Engineer: The binder covers a helix, an edge strand and the adjoining loops of a putative pterin-4-alpha-carbinolamine dehydratase from Pseudonocardiales bacterium.

The target sequence, possibly one domain of the protein, is: MSARDLATRSCKDCTPGAERLEDAQAAELHLQIDAAWERAADQVIRRVFTFSNFREPFALATQIALLAESQGHHPDLEVSWGKLTVTFTTHHAGGLTESDFVMAAKIDAFAPT

The starting minibinder, 79 residues long, is: GEESAMKIRINLPKPEMREFFKEYGFDEEDAKDAFKDIFQEFLFDVARDPEEEFRLSVSSADVEEDEDRVTVVFYFSRD

Here is the predicted structure of the unmutated complex.
């Protein structure tokens, strides 16, 4: 566990002036979230959750949607049979920001493993 | 631009879609309305957690359908 717990931070406190992370900064934050999160081209982070039905990924998607609205930082959510894909990026920054990783850490705290 | 509307994309083969609707208790064949009703039920259940109360509204939905699959995209806004 890092010396700083990302899941406890608020995206609302960092929203104004959030700056695009340098690759090294993103790599450090990536170490603080679940290893199942993939970081692609330093532009997005994405995690796929798998299930054996439709109900569970749909339920998880709605939980994530409520969290995202409370924090003011939204993912792309795609639900299919047995699968939920969650993708974060910060469009106005043109890449990843700390908020993307804060959201991933919050999701890690309640998502199934 | 535009507004950072949150969206949920749902993509299912039609046989699985019908099985889910039957299991969940819906008879409707309009996938958009059926998923909207199911989604509202899930939102209601989550809102019962006193620490997670807030409101989302479906602002629009797109439905694409082909011979074998249905895709529904719900767009949300804060209410």
């Amino acid at each position: 566990m890092s010396a700083r717990d990302l899941a406890t931070r608020s995206c609302k406190d960092c929203t104004p002036g959030a700056e695009r992370l340098e690759d090294a900064q993103a790599a450090e934050l990536h170490l603080q979230i679940d290893a199942a999160w993939e970081r692609a081209a330093d532009q997005v982070i994405r995690r796929v959750f798998t299930f054996s039905n439709f109900r569970e990924p749909f339920a998880l998607a709605t939980q994530i949607a409520l969290l995202a609205e409370s924090q003011g930082h939204h993912p792309d959510l795609e639900v299919s049979w047995g699968k939920l894909t969650v993708t974060f990026t910060t469009h106005h920054a043109g890449g990843l920001t700390e908020s993307d990783f804060v959201m991933a850490a919050k999701i890690d705290a309640f998502a199934p493993t | 631009g535009e507004e950072s509307a949150m969206k949920i994309r749902i993509n299912l083969p039609k046989p699985e879609m019908r099985e889910f609707f039957k299991e969940y208790g819906f008879d409707e064949e309009d996938a958009k309305d059926a998923f909207k009703d199911i989604f509202q039920e899930f939102l209601f259940d989550v809102a019962r957690d006193p620490e997670e109360e807030f409101r989302l509204s479906v602002s629009s939905a797109d439905v694409e359908e082909d011979e074998d699959r249905v895709t529904v995209v719900f767009y949300f806004s804060r209410d």

How do they fit together?

Analyst: The binder's first strand pairs with the target's strand at Leu77 and Val79. Binder side chains cover a hydrophobic patch around target Phe54 and Phe58 and continue along the helix past Thr62 and Leu66. Every structure and ranking here comes from computation, not from an experiment.

Engineer: Edits use binder numbering, and each variant is compared with the incumbent, the best design so far. What about Glu16→Asp with Tyr24→Asn?

Analyst: That ranks worse. Both sit in the first helix. Asp16 still touches target Trp81, while Asn24 hydrogen-bonds to target Arg55, where the tyrosine ring rested. The bond may not repay the lost ring, though the shorter acid could also contribute.

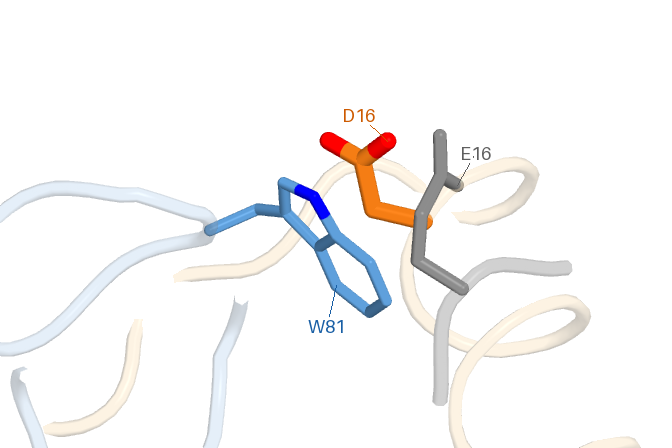
Glu16→Asp beside target Trp81, with the old side chain gray, the new one orange and target residues blue. Dashes in these pictures mark polar contacts in a single prediction; the text goes by what most predictions agree on, which may be fewer bonds.

Engineer: And Lys7→Leu with Phe42→Leu?

Analyst: The variant ranks worse. Leu7, on the first strand, gains a backbone hydrogen bond to target Leu77. In the second helix, Leu42 keeps target Phe58 but trades Ala59 for Thr62. Two contacts elsewhere also lapse. Leucine may cover this surface less well than a ring.

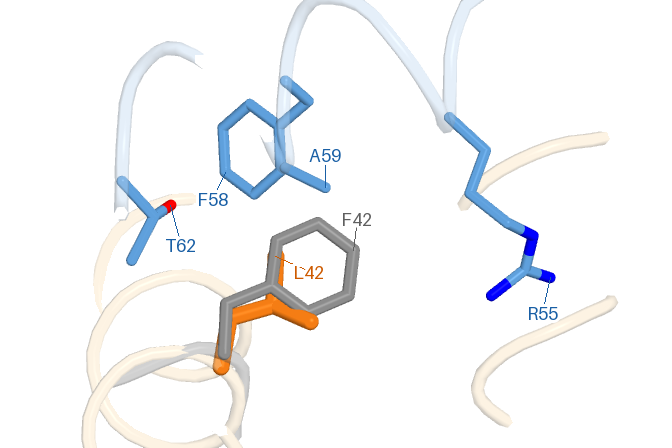
Phe42→Leu with target Arg55, Phe58, Ala59 and Thr62.

Engineer: How does Ile10→Arg with Phe35→Gln fare?

Analyst: Far worse, with no reliable placement of the binder. Strand residue Ile10 lies against target Phe54 and Phe58, and second-helix Phe35 against that same Phe54. Charged and polar replacements probably suit this aromatic patch poorly.

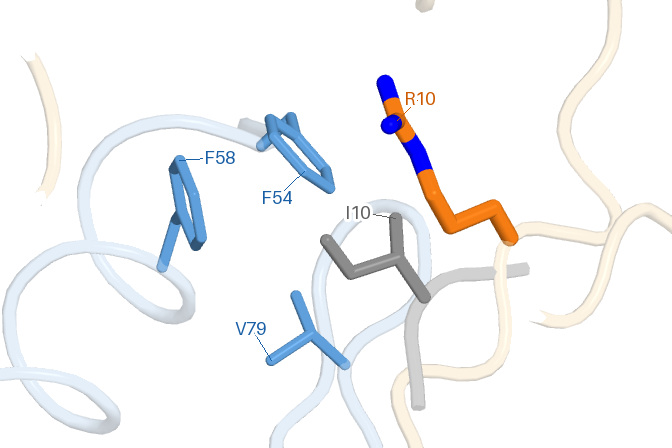
Ile10→Arg laid onto the earlier pose, with target Phe54, Phe58 and Val79.

Engineer: What do Phe39→Thr and Phe54→Met do?

Analyst: They rank worse. Thr39, in the second helix, keeps target Phe58 but loses Thr62. The binder's own Phe54, in its third helix, spans target Leu66, Glu69 and Ser70, whereas methionine reaches only Ser70. Binder Arg78 gains a hydrogen bond to target Glu69's backbone, apparently too little to offset the reduced coverage.

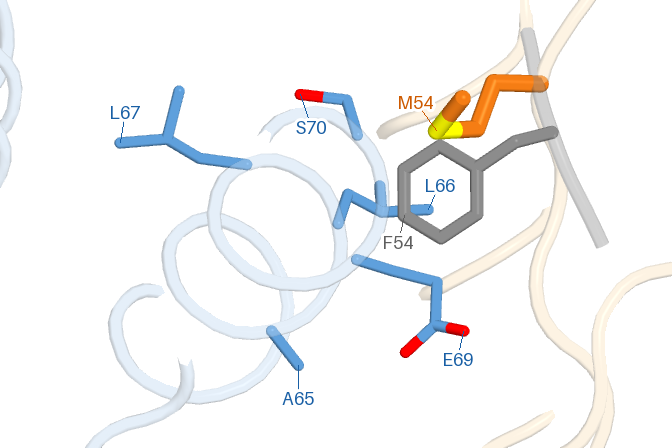
Binder Phe54→Met with target Ala65, Leu66, Leu67, Glu69 and Ser70.

Engineer: Take Ile8→Tyr with Ile10→Thr.

Analyst: This ranks far worse, and the predicted docking becomes uncertain. Ile8 normally nestles against target Leu77, with Ile10 on the aromatic patch. A bulky ring and a smaller polar residue together may spoil the strand's fit.

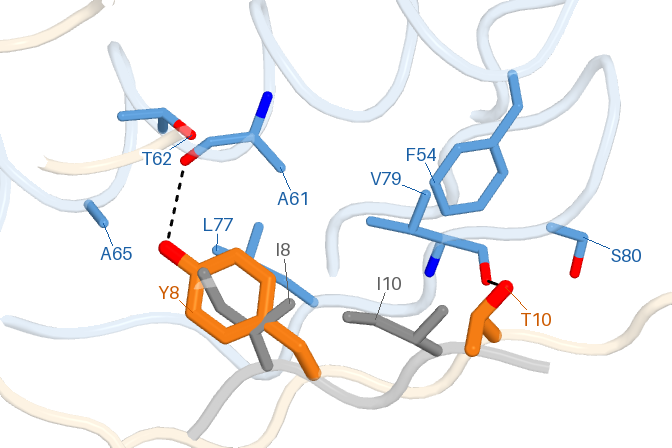
Ile8→Tyr and Ile10→Thr with target Phe54, Ala61, Thr62, Ala65, Leu77, Val79 and Ser80.

Engineer: Suppose Ile10→Thr comes with Phe39→Tyr instead?

Analyst: It ranks worse. Thr10 still meets target Phe54 and Phe58, and Tyr39 still meets Phe58 and Thr62, but binder Leu43 loses target Leu66. Each edit brings a hydroxyl to a largely nonpolar interface, a plausible cost. Threonine at 10 evidently allows docking, so the previous collapse probably involves Tyr8.

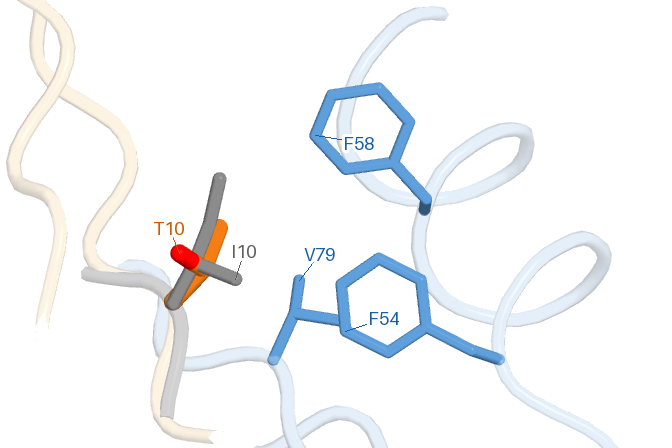
Ile10→Thr with target Phe54, Phe58 and Val79.

Engineer: What about Leu12→Asn with Phe54→Leu?

Analyst: The pair ranks far worse, leaving no trustworthy bound arrangement. In the incumbent, strand residue Leu12 touches target Phe54, Ser80 and Trp81, while binder Phe54 lies farther along the target helix. The edits could weaken hydrophobic contact at both ends of the site.

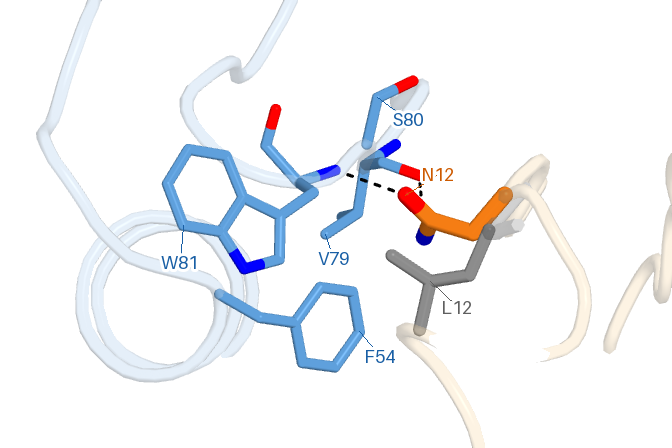
Leu12→Asn with target Phe54, Val79, Ser80 and Trp81.

Engineer: And Leu12→Phe with Glu23→Lys?

Analyst: That ranks far worse, without a dependable pose. A ring may crowd the space beside target Phe54 and Trp81. Meanwhile, first-helix Glu23 forms a salt bridge with target Arg55, which lysine would be expected to repel. Either edit could be responsible.

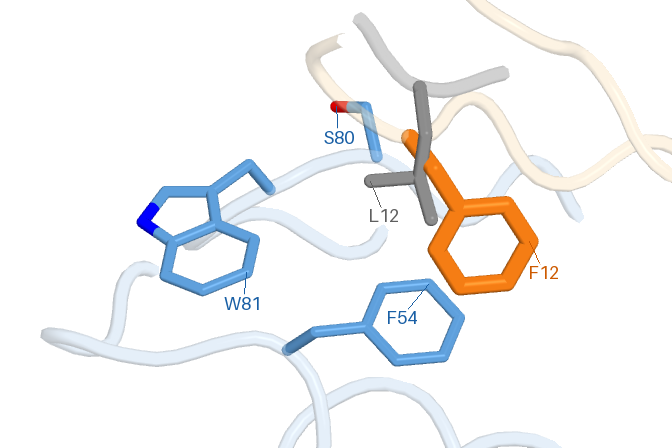
Leu12→Phe laid onto the earlier pose, with target Phe54, Ser80 and Trp81.

Engineer: Where does Ala5→Ser with Asp37→Lys land?

Analyst: It ranks better and becomes the incumbent, so both edits carry forward. Ser5, in the opening loop, only grazes target His74, and second-helix position 37 makes no lasting contact before or after. Elsewhere, binder Phe35 gains target Phe58 and binder Val46 gains target Gln63, while binder Phe54 loses target Glu69. The effect may be indirect, since the edited residues' contacts don't explain it.

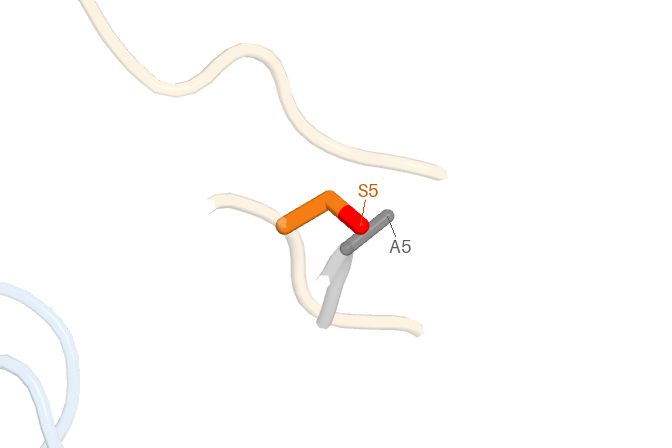
Ala5→Ser, with no target residue near enough to draw.

Engineer: From there, what of Ser5→Gly with Ala47→Gly?

Analyst: The result ranks worse. These loop positions still just brush target His74 and Leu66, respectively. Some contacts appear elsewhere, but binder Glu3 loses its backbone hydrogen bond to target His74, and binder Phe35 leaves target Phe58. Glycine's flexibility may loosen the fit.

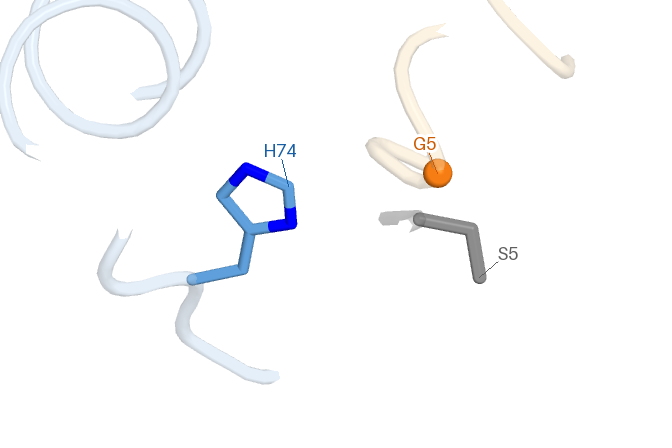
Ser5→Gly beside target His74.

Engineer: How about Glu3→His with Arg78→Val?

Analyst: Together they rank worse. His3, in the opening loop, drops Glu3's backbone hydrogen bond to target His74. Near the binder's other end, Val78 rests against target Glu69, which arginine now only skims. Replacing a positive group with a nonpolar one beside that acid may be unfavorable.

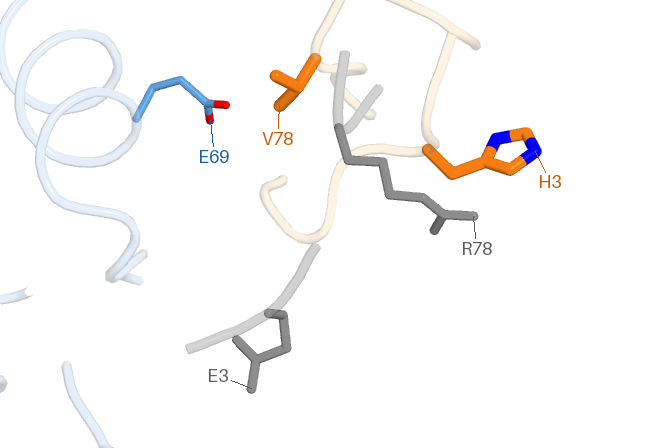
Glu3→His and Arg78→Val with target Glu69, the old binder laid onto the new pose.

Engineer: What happens with Arg9→Tyr and Leu12→Tyr?

Analyst: The variant ranks far worse. Tyr9 retains the backbone bonds to target Leu77 and Val79 and the contact with Glu78, and Tyr12 still meets target Phe54. Those contacts don't explain the drop. Losing positive charge beside target Glu78 is one possibility, and excess bulk at 12 is another.

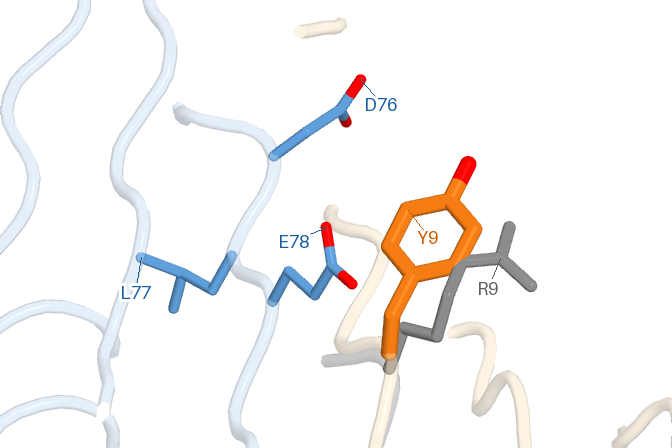
Arg9→Tyr with target Asp76, Leu77 and Glu78.

Engineer: And Arg9→Leu with Glu16→Asp?

Analyst: Far worse again. Leu9 preserves the strand pairing and touches target Glu78, and Asp16 stays on target Trp81, though binder Glu3's bond to target His74 disappears. Leucine cannot complement the acidic strand as arginine can, but Asp16 also appears in an earlier losing variant.

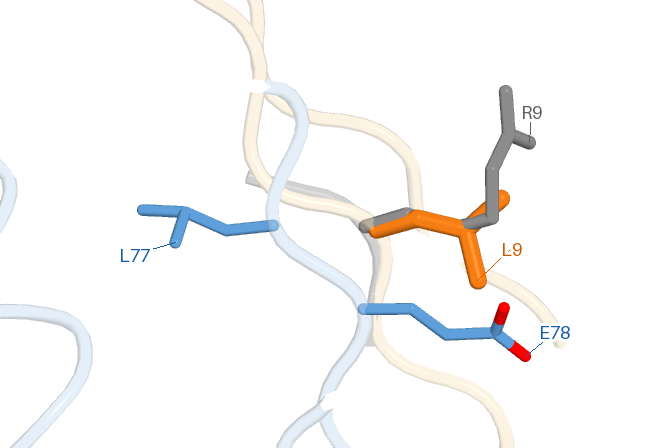
Arg9→Leu with target Leu77 and Glu78.

Engineer: Consider Val46→Ala with Asp49→Lys.

Analyst: This one ranks worse. Val46, late in the second helix, leans on target Gln63, whereas alanine hardly reaches Thr62 and Leu66. Loop position 49 stays clear of the target either way. Lost packing is plausible, although the charge reversal could act indirectly.

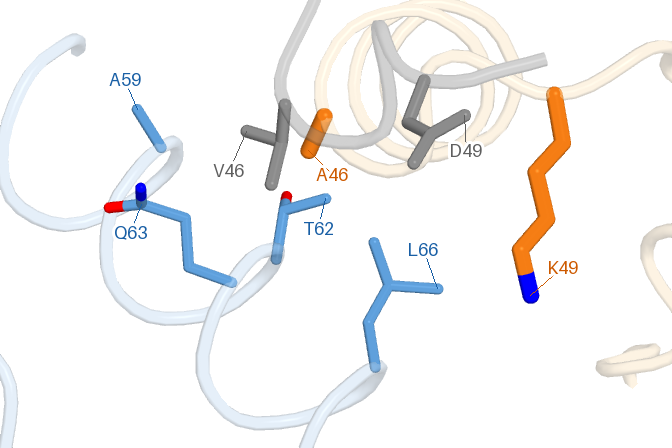
Val46→Ala and Asp49→Lys with target Ala59, Thr62, Gln63 and Leu66.

Engineer: What about Arg9→Met with Leu56→Val?

Analyst: They rank far worse. Met9 keeps arginine's contacts, but loop residue 56 gives up target Ala65 and Leu66, retaining only Glu69. Valine appears too short. Every neutral replacement of Arg9 so far accompanies a large drop, which suggests its charge matters, though none comes alone.

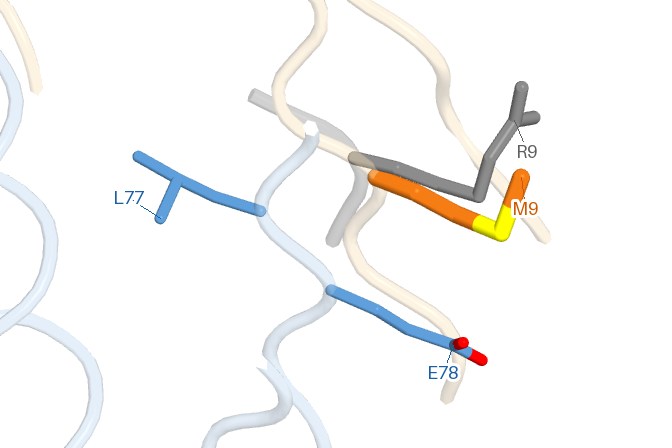
Arg9→Met with target Leu77 and Glu78.

Engineer: How do Asn11→Glu and Leu12→Ile compare?

Analyst: They rank better, and both pass into the new incumbent. Glu11 keeps the backbone bond to target Val79, and Ile12 stays against target Phe54. Binder Glu3 and Val46 actually lose their contacts with target His74 and Gln63, so the contacts don't account for the gain. Isoleucine favors strands and remains aliphatic, which may help, but its share cannot be separated from Glu11's.

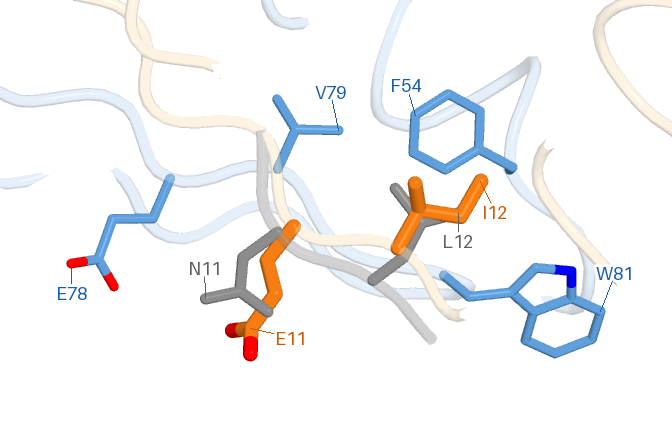
Asn11→Glu and Leu12→Ile with target Phe54, Glu78, Val79 and Trp81.

Engineer: What comes of Met6→His with Ile10→Met?

Analyst: It ranks far worse. In the opening loop, His6 hydrogen-bonds to target Glu69 and His74 but loses methionine's contact with Ala65. Met10 adds target Val79 to the two phenylalanines. Other contacts appear too, while binder Phe35 loses target Phe58. The new bonds may not compensate for burying a polar ring, or flexible methionine may brace the strand less well than isoleucine.

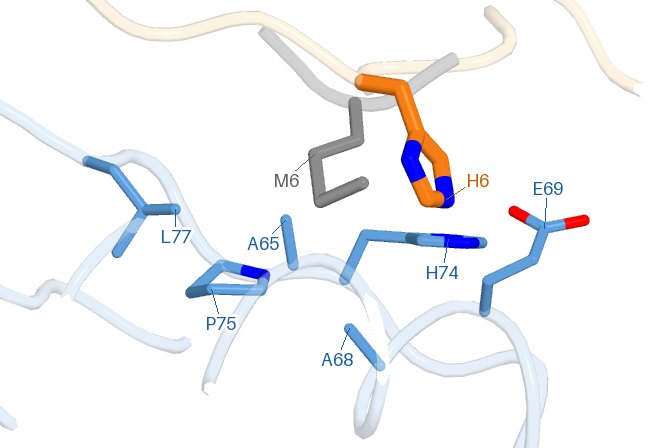
Met6→His with target Ala65, Ala68, Glu69, His74, Pro75 and Leu77.

Engineer: And Ser4→Asn with Glu53→Lys?

Analyst: The ranking is about the same, so the incumbent stays. Asn4, in the opening loop, comes just within reach of target His74, and third-helix position 53 remains off the interface. Binder Glu3 picks up target His73 and regains its bond to His74, with no clear benefit.

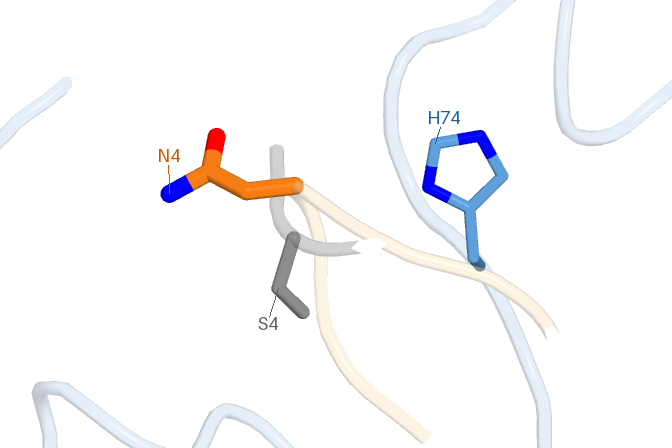
Ser4→Asn beside target His74.

Engineer: What about Lys7→Arg with Arg55→His?

Analyst: That ranks worse. Arg7 gains a salt bridge to target Asp76 and a backbone bond to Leu77. His55, in the binder's third helix, removes a positive charge near target Lys12, and binder Val46 gains target Gln63 and Leu66. All this looks favorable, so the contacts leave the result unexplained.

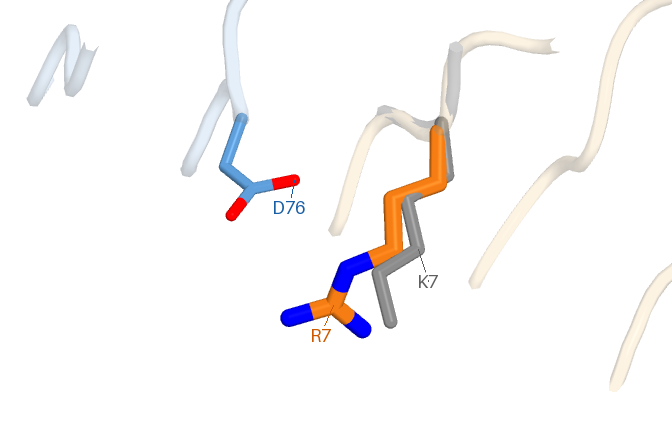
Lys7→Arg beside target Asp76.

Engineer: Which design is best overall?

Analyst: The one carrying Ala5→Ser, Asp37→Lys, Asn11→Glu and Leu12→Ile. It ranks far better than the start, with a confidently predicted interface, though whether it really binds is unknown.

Its sequence is: GEESSMKIRIEIPKPEMREFFKEYGFDEEDAKDAFKKIFQEFLFDVARDPEEEFRLSVSSADVEEDEDRVTVVFYFSRD

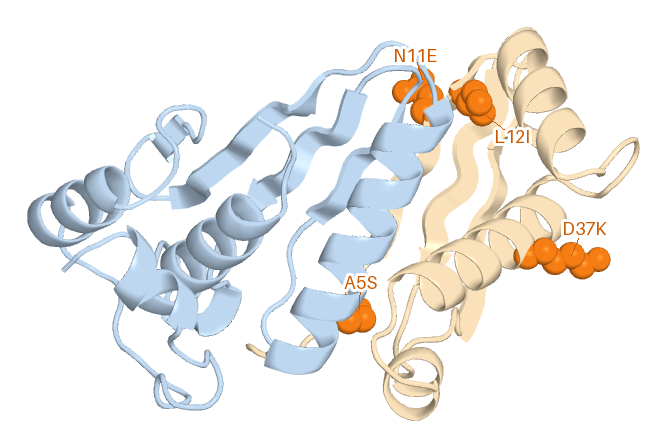
The final complex, with the target pale blue, the binder pale orange and side chains that differ from the start as orange spheres.

Engineer: So what does this target want from a binder?

Analyst: The predictions favor a paired strand beside a well-filled hydrophobic patch, although edits made in pairs leave each position's preference an inference. Binder positions 9 and 11 supply backbone bonds to target Leu77 and Val79. Arginine is preferred at 9, beside target Glu78, and glutamate is accepted at 11. Aliphatic side chains suit 8, 10 and 12, all isoleucine in the best design, covering target Leu77, Phe54 and Phe58.

Binder phenylalanines 20, 35, 39 and 42 surround target Phe58, with binder Leu43 on target Thr62. Long nonpolar side chains, binder Met6 and Leu56, cover target Ala65 and its surroundings, while binder Glu16 rests on target Trp81.

The predictions disfavor polar residues on the aromatic patch, rings at 8 or 12, neutral replacements for Arg9, shorter side chains along the target helix and glycines at 5 and 47. Extra hydrogen bonds or salt bridges at the rim do not reliably improve the ranking.